# Editing a nanobody against a Deinococcus YCII-related protein

The target is a YCII-related domain-containing protein from Deinococcus, and the sequence used here may be just one domain of it.

Target sequence: MSENLFVLIVKYIRPSAEVEARRVEHREWLDVYYRQGRFLVSGPQVPRDGGIILAKGGTKADWEKIAQEDPFVTSGVAVYEVIEFEPVKRHGSLNLPDVPAVQ

The binder is a 124-residue nanobody, numbered sequentially along its chain rather than by an antibody scheme.

Starting sequence: QVQLVESGGGLVQAGDSLTLSCAASGRTISDLAMGWFRQHPGKEREFVASISSSGFATYYADSVKGRFTISRDDVKNMVYLQMNSLKPEDTAVYYCAASRFFITRGNEEIIDYWGQGTQVTVSS

Modelled complex:
């Protein structure tokens, strides 16, 4: 059985200079979960009103709590939405072996 | 579209407890973060408490920590604020709020739906 995936949507609620002041800490926080294999890909939205993180495994409650630990959130510059989905198809180039690949 | 209606306000004595309810209609609130705000006379509205869509993450203003508890019942489409050890300073109009984003202390701009408010008055 494949694990569920999560889209973590970051919305900036302060001016860009204040967000930039926290970006190094935020990236260090991201790296914790990347090294655990729990974050798959992330980046700023276009236009740059926030960010998106694709996460793997756990529960929605887990990610809600983890998101509150983000330096963007603890410093008050961003808020999160957490969306859970059940992956049912993937392109074969994505390293998610428990999700059926379309060849 | 969600409509939020608060109830359970009233006049109580300092030290009393009171439970506020927020009934939601229009659609289920199961995918929304919920919160309570309050407005003291002549003041801007301030954050009180929030609860995540899953119900497991909560956040409280420092002035109410340990005294107030937010909870939700997604089957009944209800949100509650249990207020214990009430003080005259808790006198305010209390508003239920809903957002797609988790509500922390900060800007009201993320709030998608507001209730109309219920008055709580705490006499000394």
């Amino acid at each position: 059985m494949s694990e569920n995936l999560f889209v973590l949507i970051v919305k900036y609620i302060r001016p860009s200079a204040e967000v930039e002041a926290r970006r190094v800490e935020h990236r260090e926080w991201l790296d914790v979960y990347y090294r655990q294999g729990r974050f798959l890909v992330s980046g700023p939205q276009v236009p740059r009103d926030g960010g998106i993180i694709l996460a793997k495994g756990g529960t929605k409650a887990d990610w809600e709590k983890i998101a509150q630990e983000d330096p963007f959130v603890t410093s008050g510059v961003a808020v999160y939405e957490v969306i859970e989905f059940e992956p049912v198809k993937r392109h074969g180039s994505l390293n998610l072996p428990d999700v059926p690949a379309v060849q | 579209q969600v409509q939020l209606v608060e109830s359970g306000g009233g006049l109580v004595q300092a030290g009393d407890s009171l439970t506020l309810s927020c009934a939601a209609s229009g659609r289920t609130i199961s995918d929304l973060a919920m919160g309570w705000f309050r407005q003291h006379p002549g003041k801007e509205r301030e954050f009180v408490a929030s609860i995540s869509s899953s119900g497991f993450a909560t956040y409280y203003a420092d002035s109410v920590k340990g005294r107030f508890t937010i909870s939700r019942d997604d089957v009944k489409n209800m949100v509650y604020l249990q207020m214990n050890s009430l003080k005259p300073e808790d006198t305010a109009v209390y508003y239920c709020a809903a957002s797609r984003f988790f509500i922390t202390r900060g800007n009201e701009e993320i709030i998608d739906y507001w209730g109309q408010g219920t008055q709580v008055t705490v006499s000394s």

The site combines a helical surface, bearing target Lys60, Ala61, Glu64, Lys65 and Gln68, with strands that include Lys11, Val79, Tyr80 and Glu81. The nanobody's CDR2 loop faces the helix, while CDR3 mostly covers the strands.

All structures and outcomes here are computed predictions, with no lab measurement behind them. Each trial edits the parent sequence, meaning the best design so far, and is compared with it.

## Trial 1: F101Y

Binder Phe101, in CDR3, packs against target Lys11, Val79, Tyr80 and Glu81. F101Y is predicted to give a much looser binder than the parent sequence. The variant has no reliable pose, so it is unclear why an added hydroxyl costs so much here.

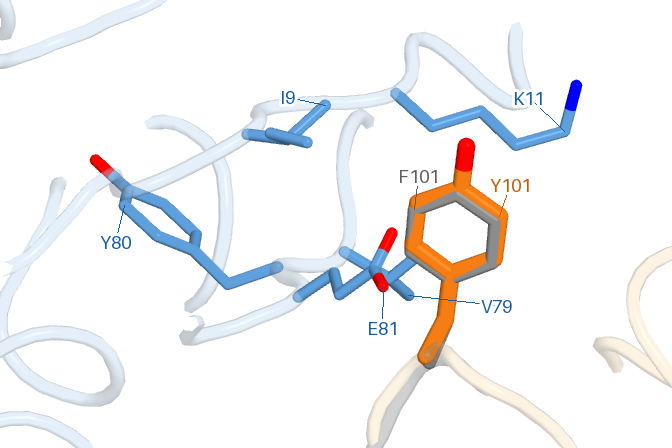
F101Y near target Ile9, Lys11, Val79, Tyr80 and Glu81, with the old side chain gray, the new one orange and target residues blue. These views use one predicted model apiece and draw its polar contacts as dashes; the discussion ignores those that don't recur across predictions.

## Trial 2: S54T and F102E

In CDR2, Ser54 touches target Ala61 and hydrogen-bonds to Glu64. In CDR3, Phe102 rests on target Gln68 and shares a backbone hydrogen bond with Tyr80. Of the parent sequence and this double variant, the better predicted binder is the parent, by far.

No convincing complex emerges. Threonine may crowd the helix, or glutamate may be repelled by target Glu64, but the effects cannot be separated.

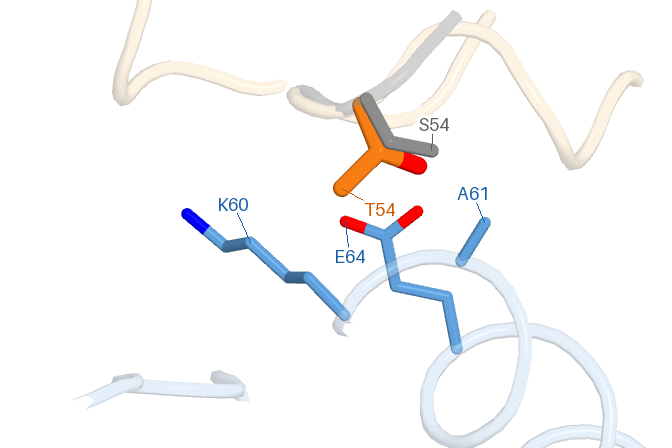
S54T, laid onto the earlier design's pose, beside target Lys60, Ala61 and Glu64.

## Trial 3: R105G

Arg105, in CDR3, makes no lasting contact with the target. Following R105G, the target is expected to be bound about as well as before.

Glycine makes no steady contact either, suggesting that this side chain is dispensable. Binder Phe56, Tyr59 and Phe102 pick up packing on target Lys65, Gln68 and Glu64, respectively, without clear benefit. The parent sequence stays.

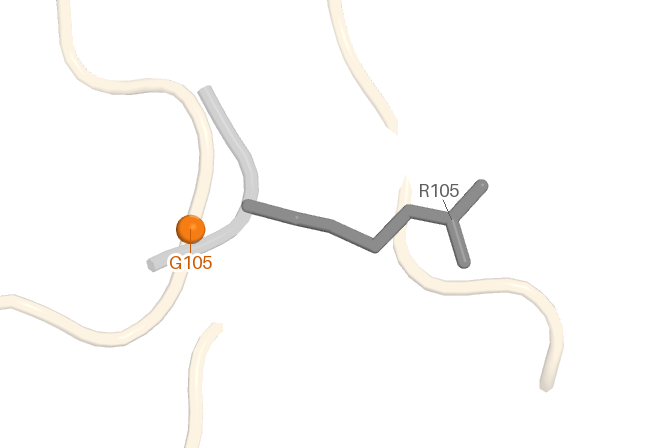
R105G, with no target residue close enough to draw.

## Trial 4: S53F and F101Y

Ser53, in CDR2, hydrogen-bonds to target Lys60 and Glu64, while Phe101 lies across the strands. The predicted binding verdict for this pair is much worse.

The variant cannot be placed with confidence. Phenylalanine cannot make serine's hydrogen bonds, but F101Y alone already gives a large loss, so the effect of S53F is unknown.

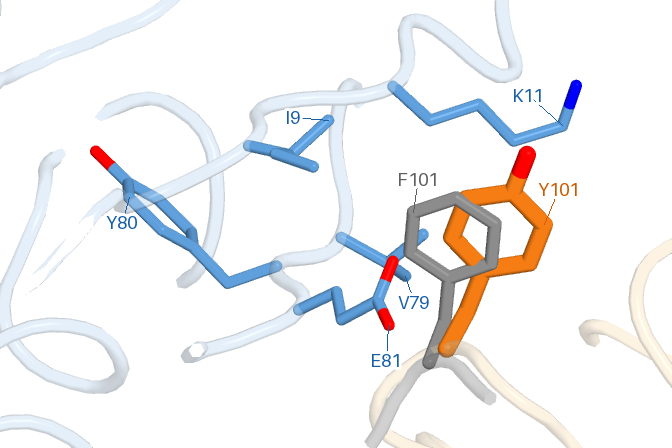
F101Y, laid onto the earlier design's pose, with target Ile9, Lys11, Val79, Tyr80 and Glu81.

## Trial 5: R100H

Arg100, in CDR3, packs against target Glu81 and forms a salt bridge with it. The computed effect of R100H on binding is strongly unfavorable, and the pose becomes uncertain. Histidine is shorter and mostly uncharged at neutral pH, so it probably cannot replace the salt bridge.

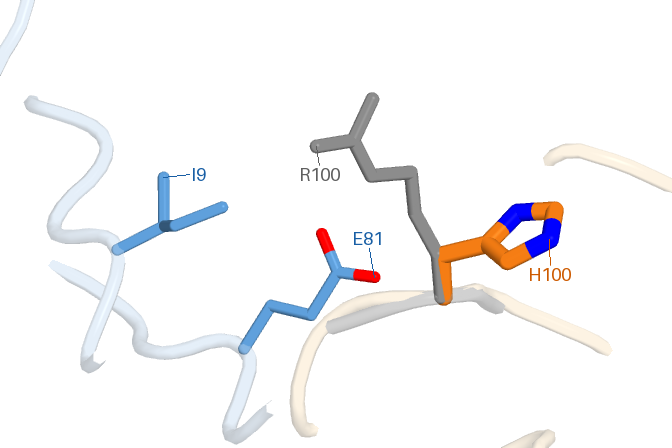
R100H near target Ile9 and Glu81.

## Trial 6: F101Y and F102V

These edits replace Phe101, on the strands, and Phe102, which touches target Gln68 and bonds to the Tyr80 backbone. The resulting binder is predicted to be about as tight as the parent sequence, which is retained.

Tyr101 keeps phenylalanine's contacts, and Val102 keeps the backbone bond but leaves Gln68. Binder Tyr59 now touches Gln68, and Arg105 hydrogen-bonds to the backbone of target Thr74. F102V thus offsets the predicted cost of F101Y, perhaps because a smaller neighbor lets the loop accommodate the hydroxyl.

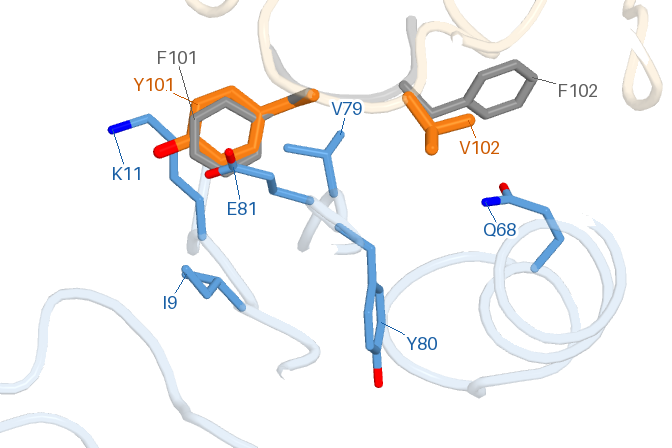
F101Y and F102V with target Ile9, Lys11, Gln68, Val79, Tyr80 and Glu81.

## Trial 7: R100Y

This edit puts an aromatic ring in place of the arginine paired with target Glu81. Between the two designs, the prediction heavily favors the parent sequence.

As with histidine, there is no dependable pose. Both results suggest that Glu81 needs a long, positively charged partner.

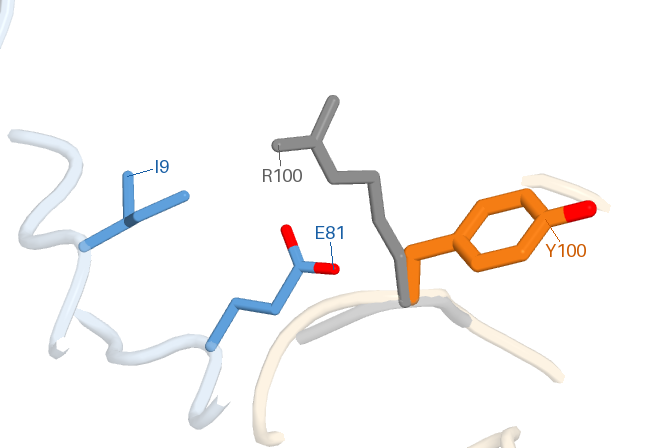
R100Y near target Ile9 and Glu81.

## Trial 8: S53N

Ser53 links target Lys60 and Glu64 through hydrogen bonds. After S53N, the target is predicted to be bound less well.

Asn53 only grazes target Lys60, Glu64 and Val82. Neighboring Ser54 also loses its packing on Ala61 and its backbone bond to Glu64. The larger amide may fit poorly in a space suited to a hydroxyl.

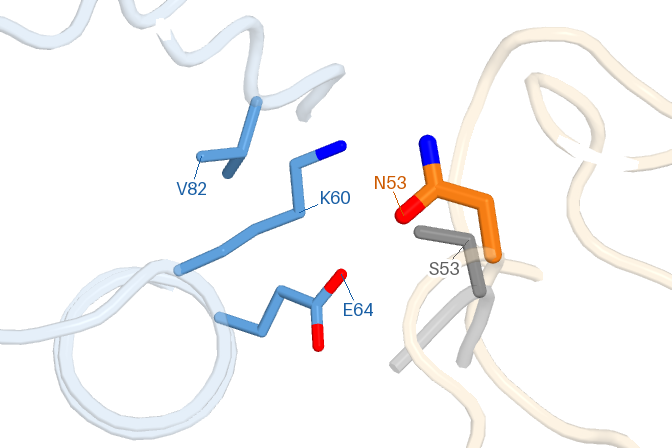
S53N with target Lys60, Glu64 and Val82.

## Trial 9: S52G and S54F

Binder Ser52 and Ser54 both hydrogen-bond to target Glu64, and Ser54 also touches Ala61. With both replaced, modelled binding worsens sharply.

The complex has no trustworthy pose. The edits remove both hydroxyls and put a bulky ring beside the helix, and this trial cannot say which matters more.

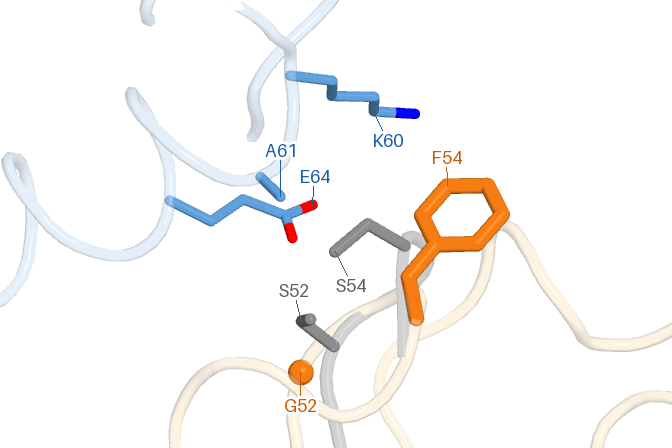
S54F and S52G beside target Lys60, Ala61 and Glu64.

## Trial 10: A57L

Ala57, in CDR2, has no steady contact with the target. The computed effect of A57L on binding is strongly favorable.

Leu57 packs against target Glu64 and Gln68. Both have polar tips, but their carbon stems offer a surface for a hydrophobic side chain. Leucine probably fills space that alanine cannot reach. A57L is carried forward into the parent sequence.

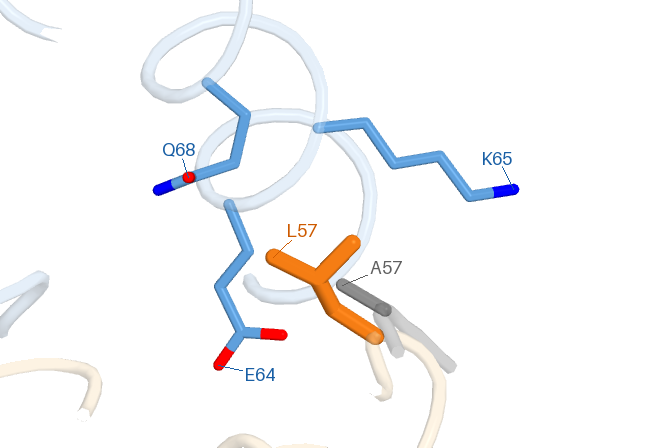
A57L with target Glu64, Lys65 and Gln68.

## Trial 11: S52D and F56Y

Ser52 hydrogen-bonds to target Glu64, and Phe56, also in CDR2, rests on Ala61. Together, these edits give a much looser predicted binder than the parent sequence.

No pose is well supported. Repulsion between Asp52 and target Glu64 is plausible, although F56Y may contribute too.

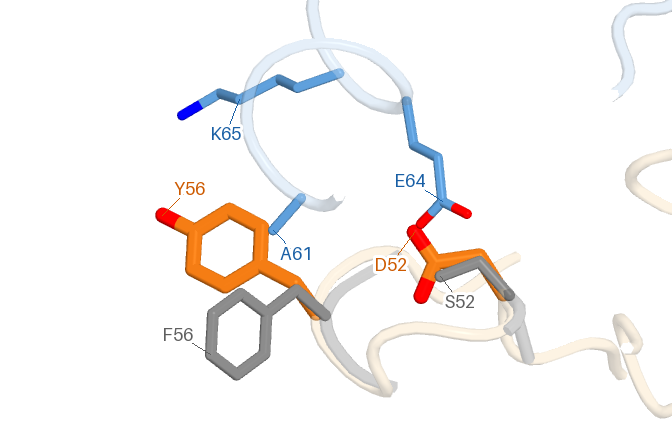
F56Y and S52D near target Ala61, Glu64 and Lys65.

## Trial 12: Y59N and I110L

Tyr59, in CDR2, has no stable target contact, while Ile110, in CDR3, packs on target Lys11 and Val79. Of the parent sequence and the variant, the better predicted binder is the variant.

Asn59 makes no steady contact, and Leu110 keeps only Lys11. Binder Ser54 gains packing on target Lys60, while Phe102 loses Gln68. These shifts do not readily explain the gain. Both edits join the parent sequence.

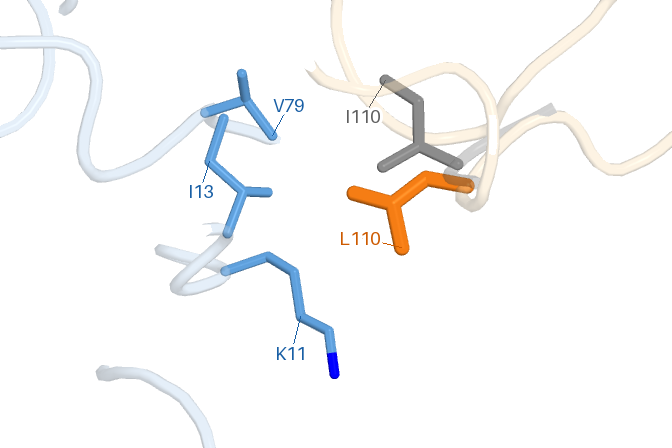
I110L with target Lys11, Ile13 and Val79.

## Trial 13: L110I

Leu110 packs on target Lys11, and this edit restores the original isoleucine. Following L110I, the target is expected to be held about equally well.

Ile110 regains target Val79, and Phe102 returns to Gln68. Either hydrophobic residue seems adequate, which points to Y59N as the likelier source of the previous gain. The parent sequence keeps leucine.

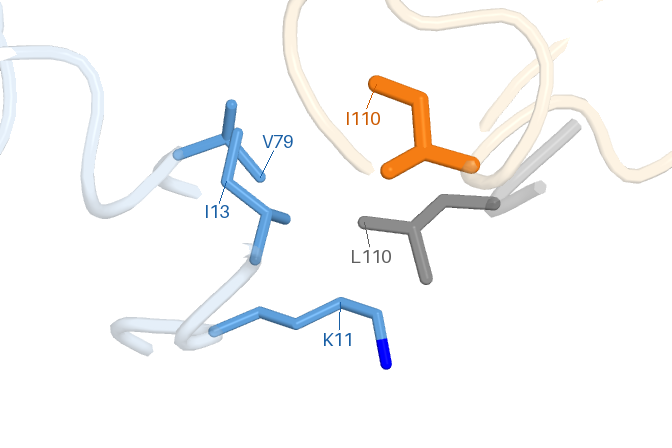
L110I with target Lys11, Ile13 and Val79.

## Trial 14: S53D

Ser53 still hydrogen-bonds to both target Lys60 and Glu64. The verdict on S53D is a steep drop in predicted binding.

Asp53 forms a salt bridge with Lys60 but also sits near the like-charged Glu64. Binder Ser54 loses its Ala61 contact and its backbone bond to Glu64. Repulsion and a poorer fit apparently outweigh the new ion pair.

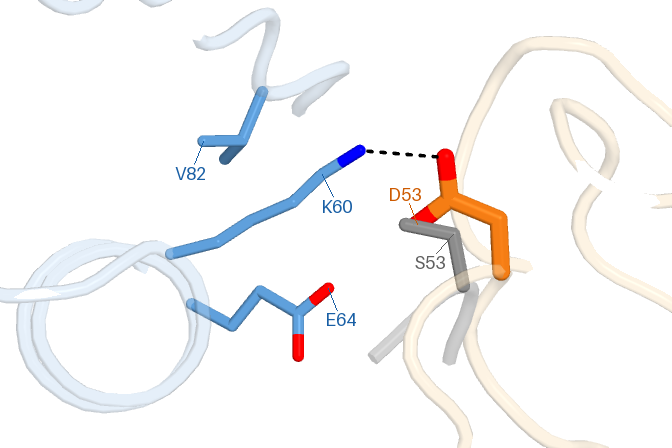
S53D with target Lys60, Glu64 and Val82.

## Trial 15: S52G

Ser52 packs against target Glu64 and hydrogen-bonds to it. On its own, S52G has a roughly neutral effect on computed binding, so the parent sequence stands.

Gly52 hardly reaches Glu64, but the backbone of binder Ser53 gains a hydrogen bond to it, which may compensate. This casts suspicion on S54F in trial 9, although the parent differs.

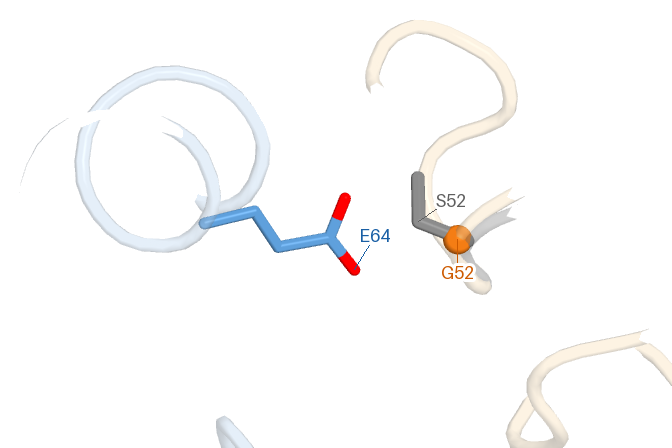
S52G beside target Glu64.

## Trial 16: S53N

Asparagine again replaces the serine that bridges target Lys60 and Glu64, now in the updated parent sequence. The result is a looser predicted binder.

Asn53 packs on Lys60 and hydrogen-bonds to it, but the bond to Glu64 is gone. Serine's advantage probably lies in being small and neutral enough to engage both charges.

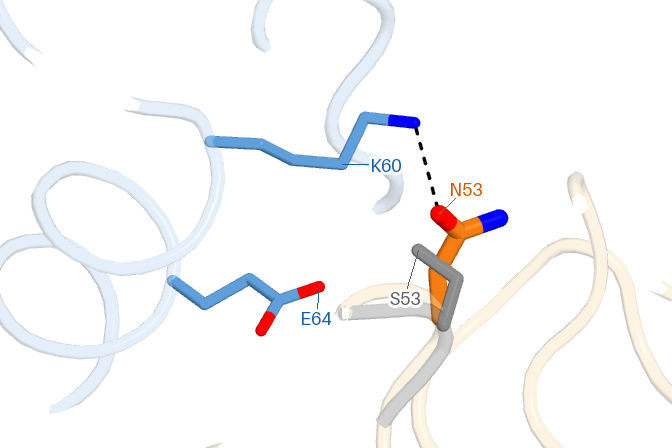
S53N with target Lys60 and Glu64.

## Trial 17: F102L

In the current parent sequence, Phe102's only steady contact is its backbone hydrogen bond with target Tyr80. Between the parent and the F102L variant, the parent is the better predicted binder.

Leu102 keeps that bond, but neighboring Phe101 loses a contact it now has with target Ile9. As in trial 6, position 102 seems to influence how residue 101 sits.

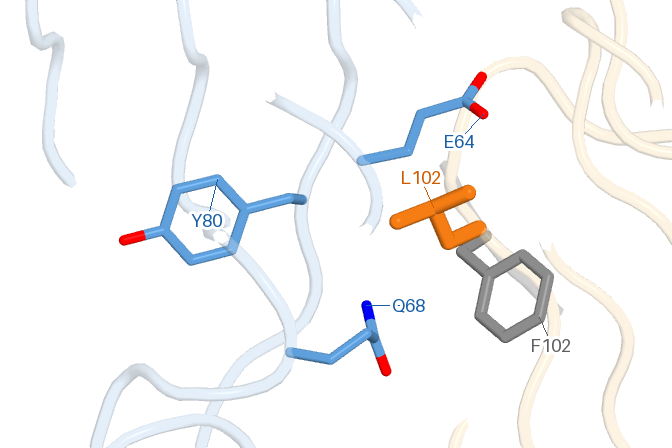
F102L near target Glu64, Gln68 and Tyr80.

## Trial 18: L110E

Leu110 lies against target Lys11. After L110E, the target is predicted to be bound far less well.

Glu110 still packs on Lys11 but forms no salt bridge with it. A carboxylate probably suits this spot poorly, since leucine and isoleucine can both cover the lysine's carbon stem without the cost of shedding water from a charge.

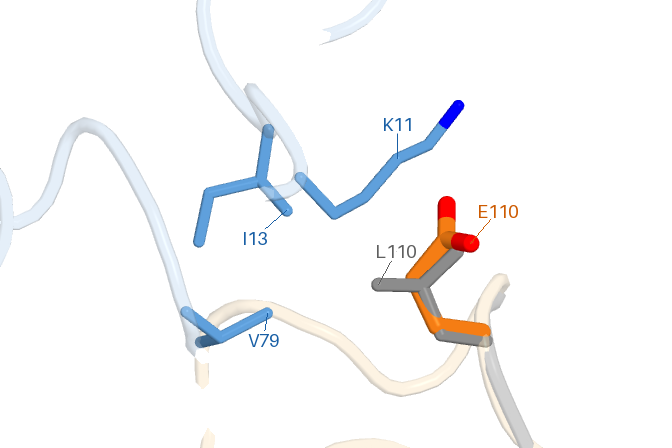
L110E with target Lys11, Ile13 and Val79.

## The final design

The best design overall comes from trial 12 and carries A57L, Y59N and I110L. It is predicted to bind far better than the starting nanobody, with a confidently modelled interface.

Final sequence: QVQLVESGGGLVQAGDSLTLSCAASGRTISDLAMGWFRQHPGKEREFVASISSSGFLTNYADSVKGRFTISRDDVKNMVYLQMNSLKPEDTAVYYCAASRFFITRGNEELIDYWGQGTQVTVSS

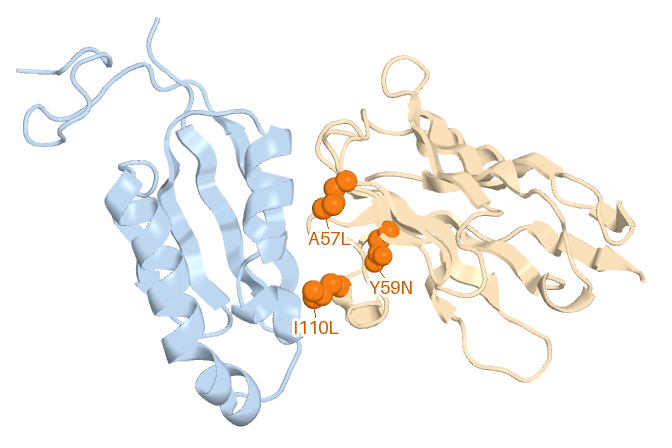
The whole final complex, with the target pale blue, the binder pale orange and side chains that differ from the start as orange spheres.

## What this target wants

Along the helix, the predictions favor small, neutral hydrogen-bonding side chains around target Lys60 and Glu64. Binder Ser53 is preferred to asparagine or aspartate, and Ser54 is probably worth keeping, though it is never edited alone. Position 52 tolerates glycine. Beside these serines, Phe56 covers target Ala61, and Leu57 brings a large predicted gain by packing on Glu64 and Gln68. Asn59 appears helpful for reasons the contacts leave open.

On the strands, the predictions favor binder Arg100 opposite target Glu81, and Phe101 across Ile9, Lys11 and Val79 through Glu81. Binder position 102 supplies a backbone bond to Tyr80 and is best considered together with 101. Position 110 suits leucine or isoleucine against target Lys11.

The predictions argue against replacing Arg100 with a ring, adding tyrosine at 101 while Phe102 remains, and placing acidic residues at 53 or 110. A nearby target lysine is not reason enough to add a negative charge.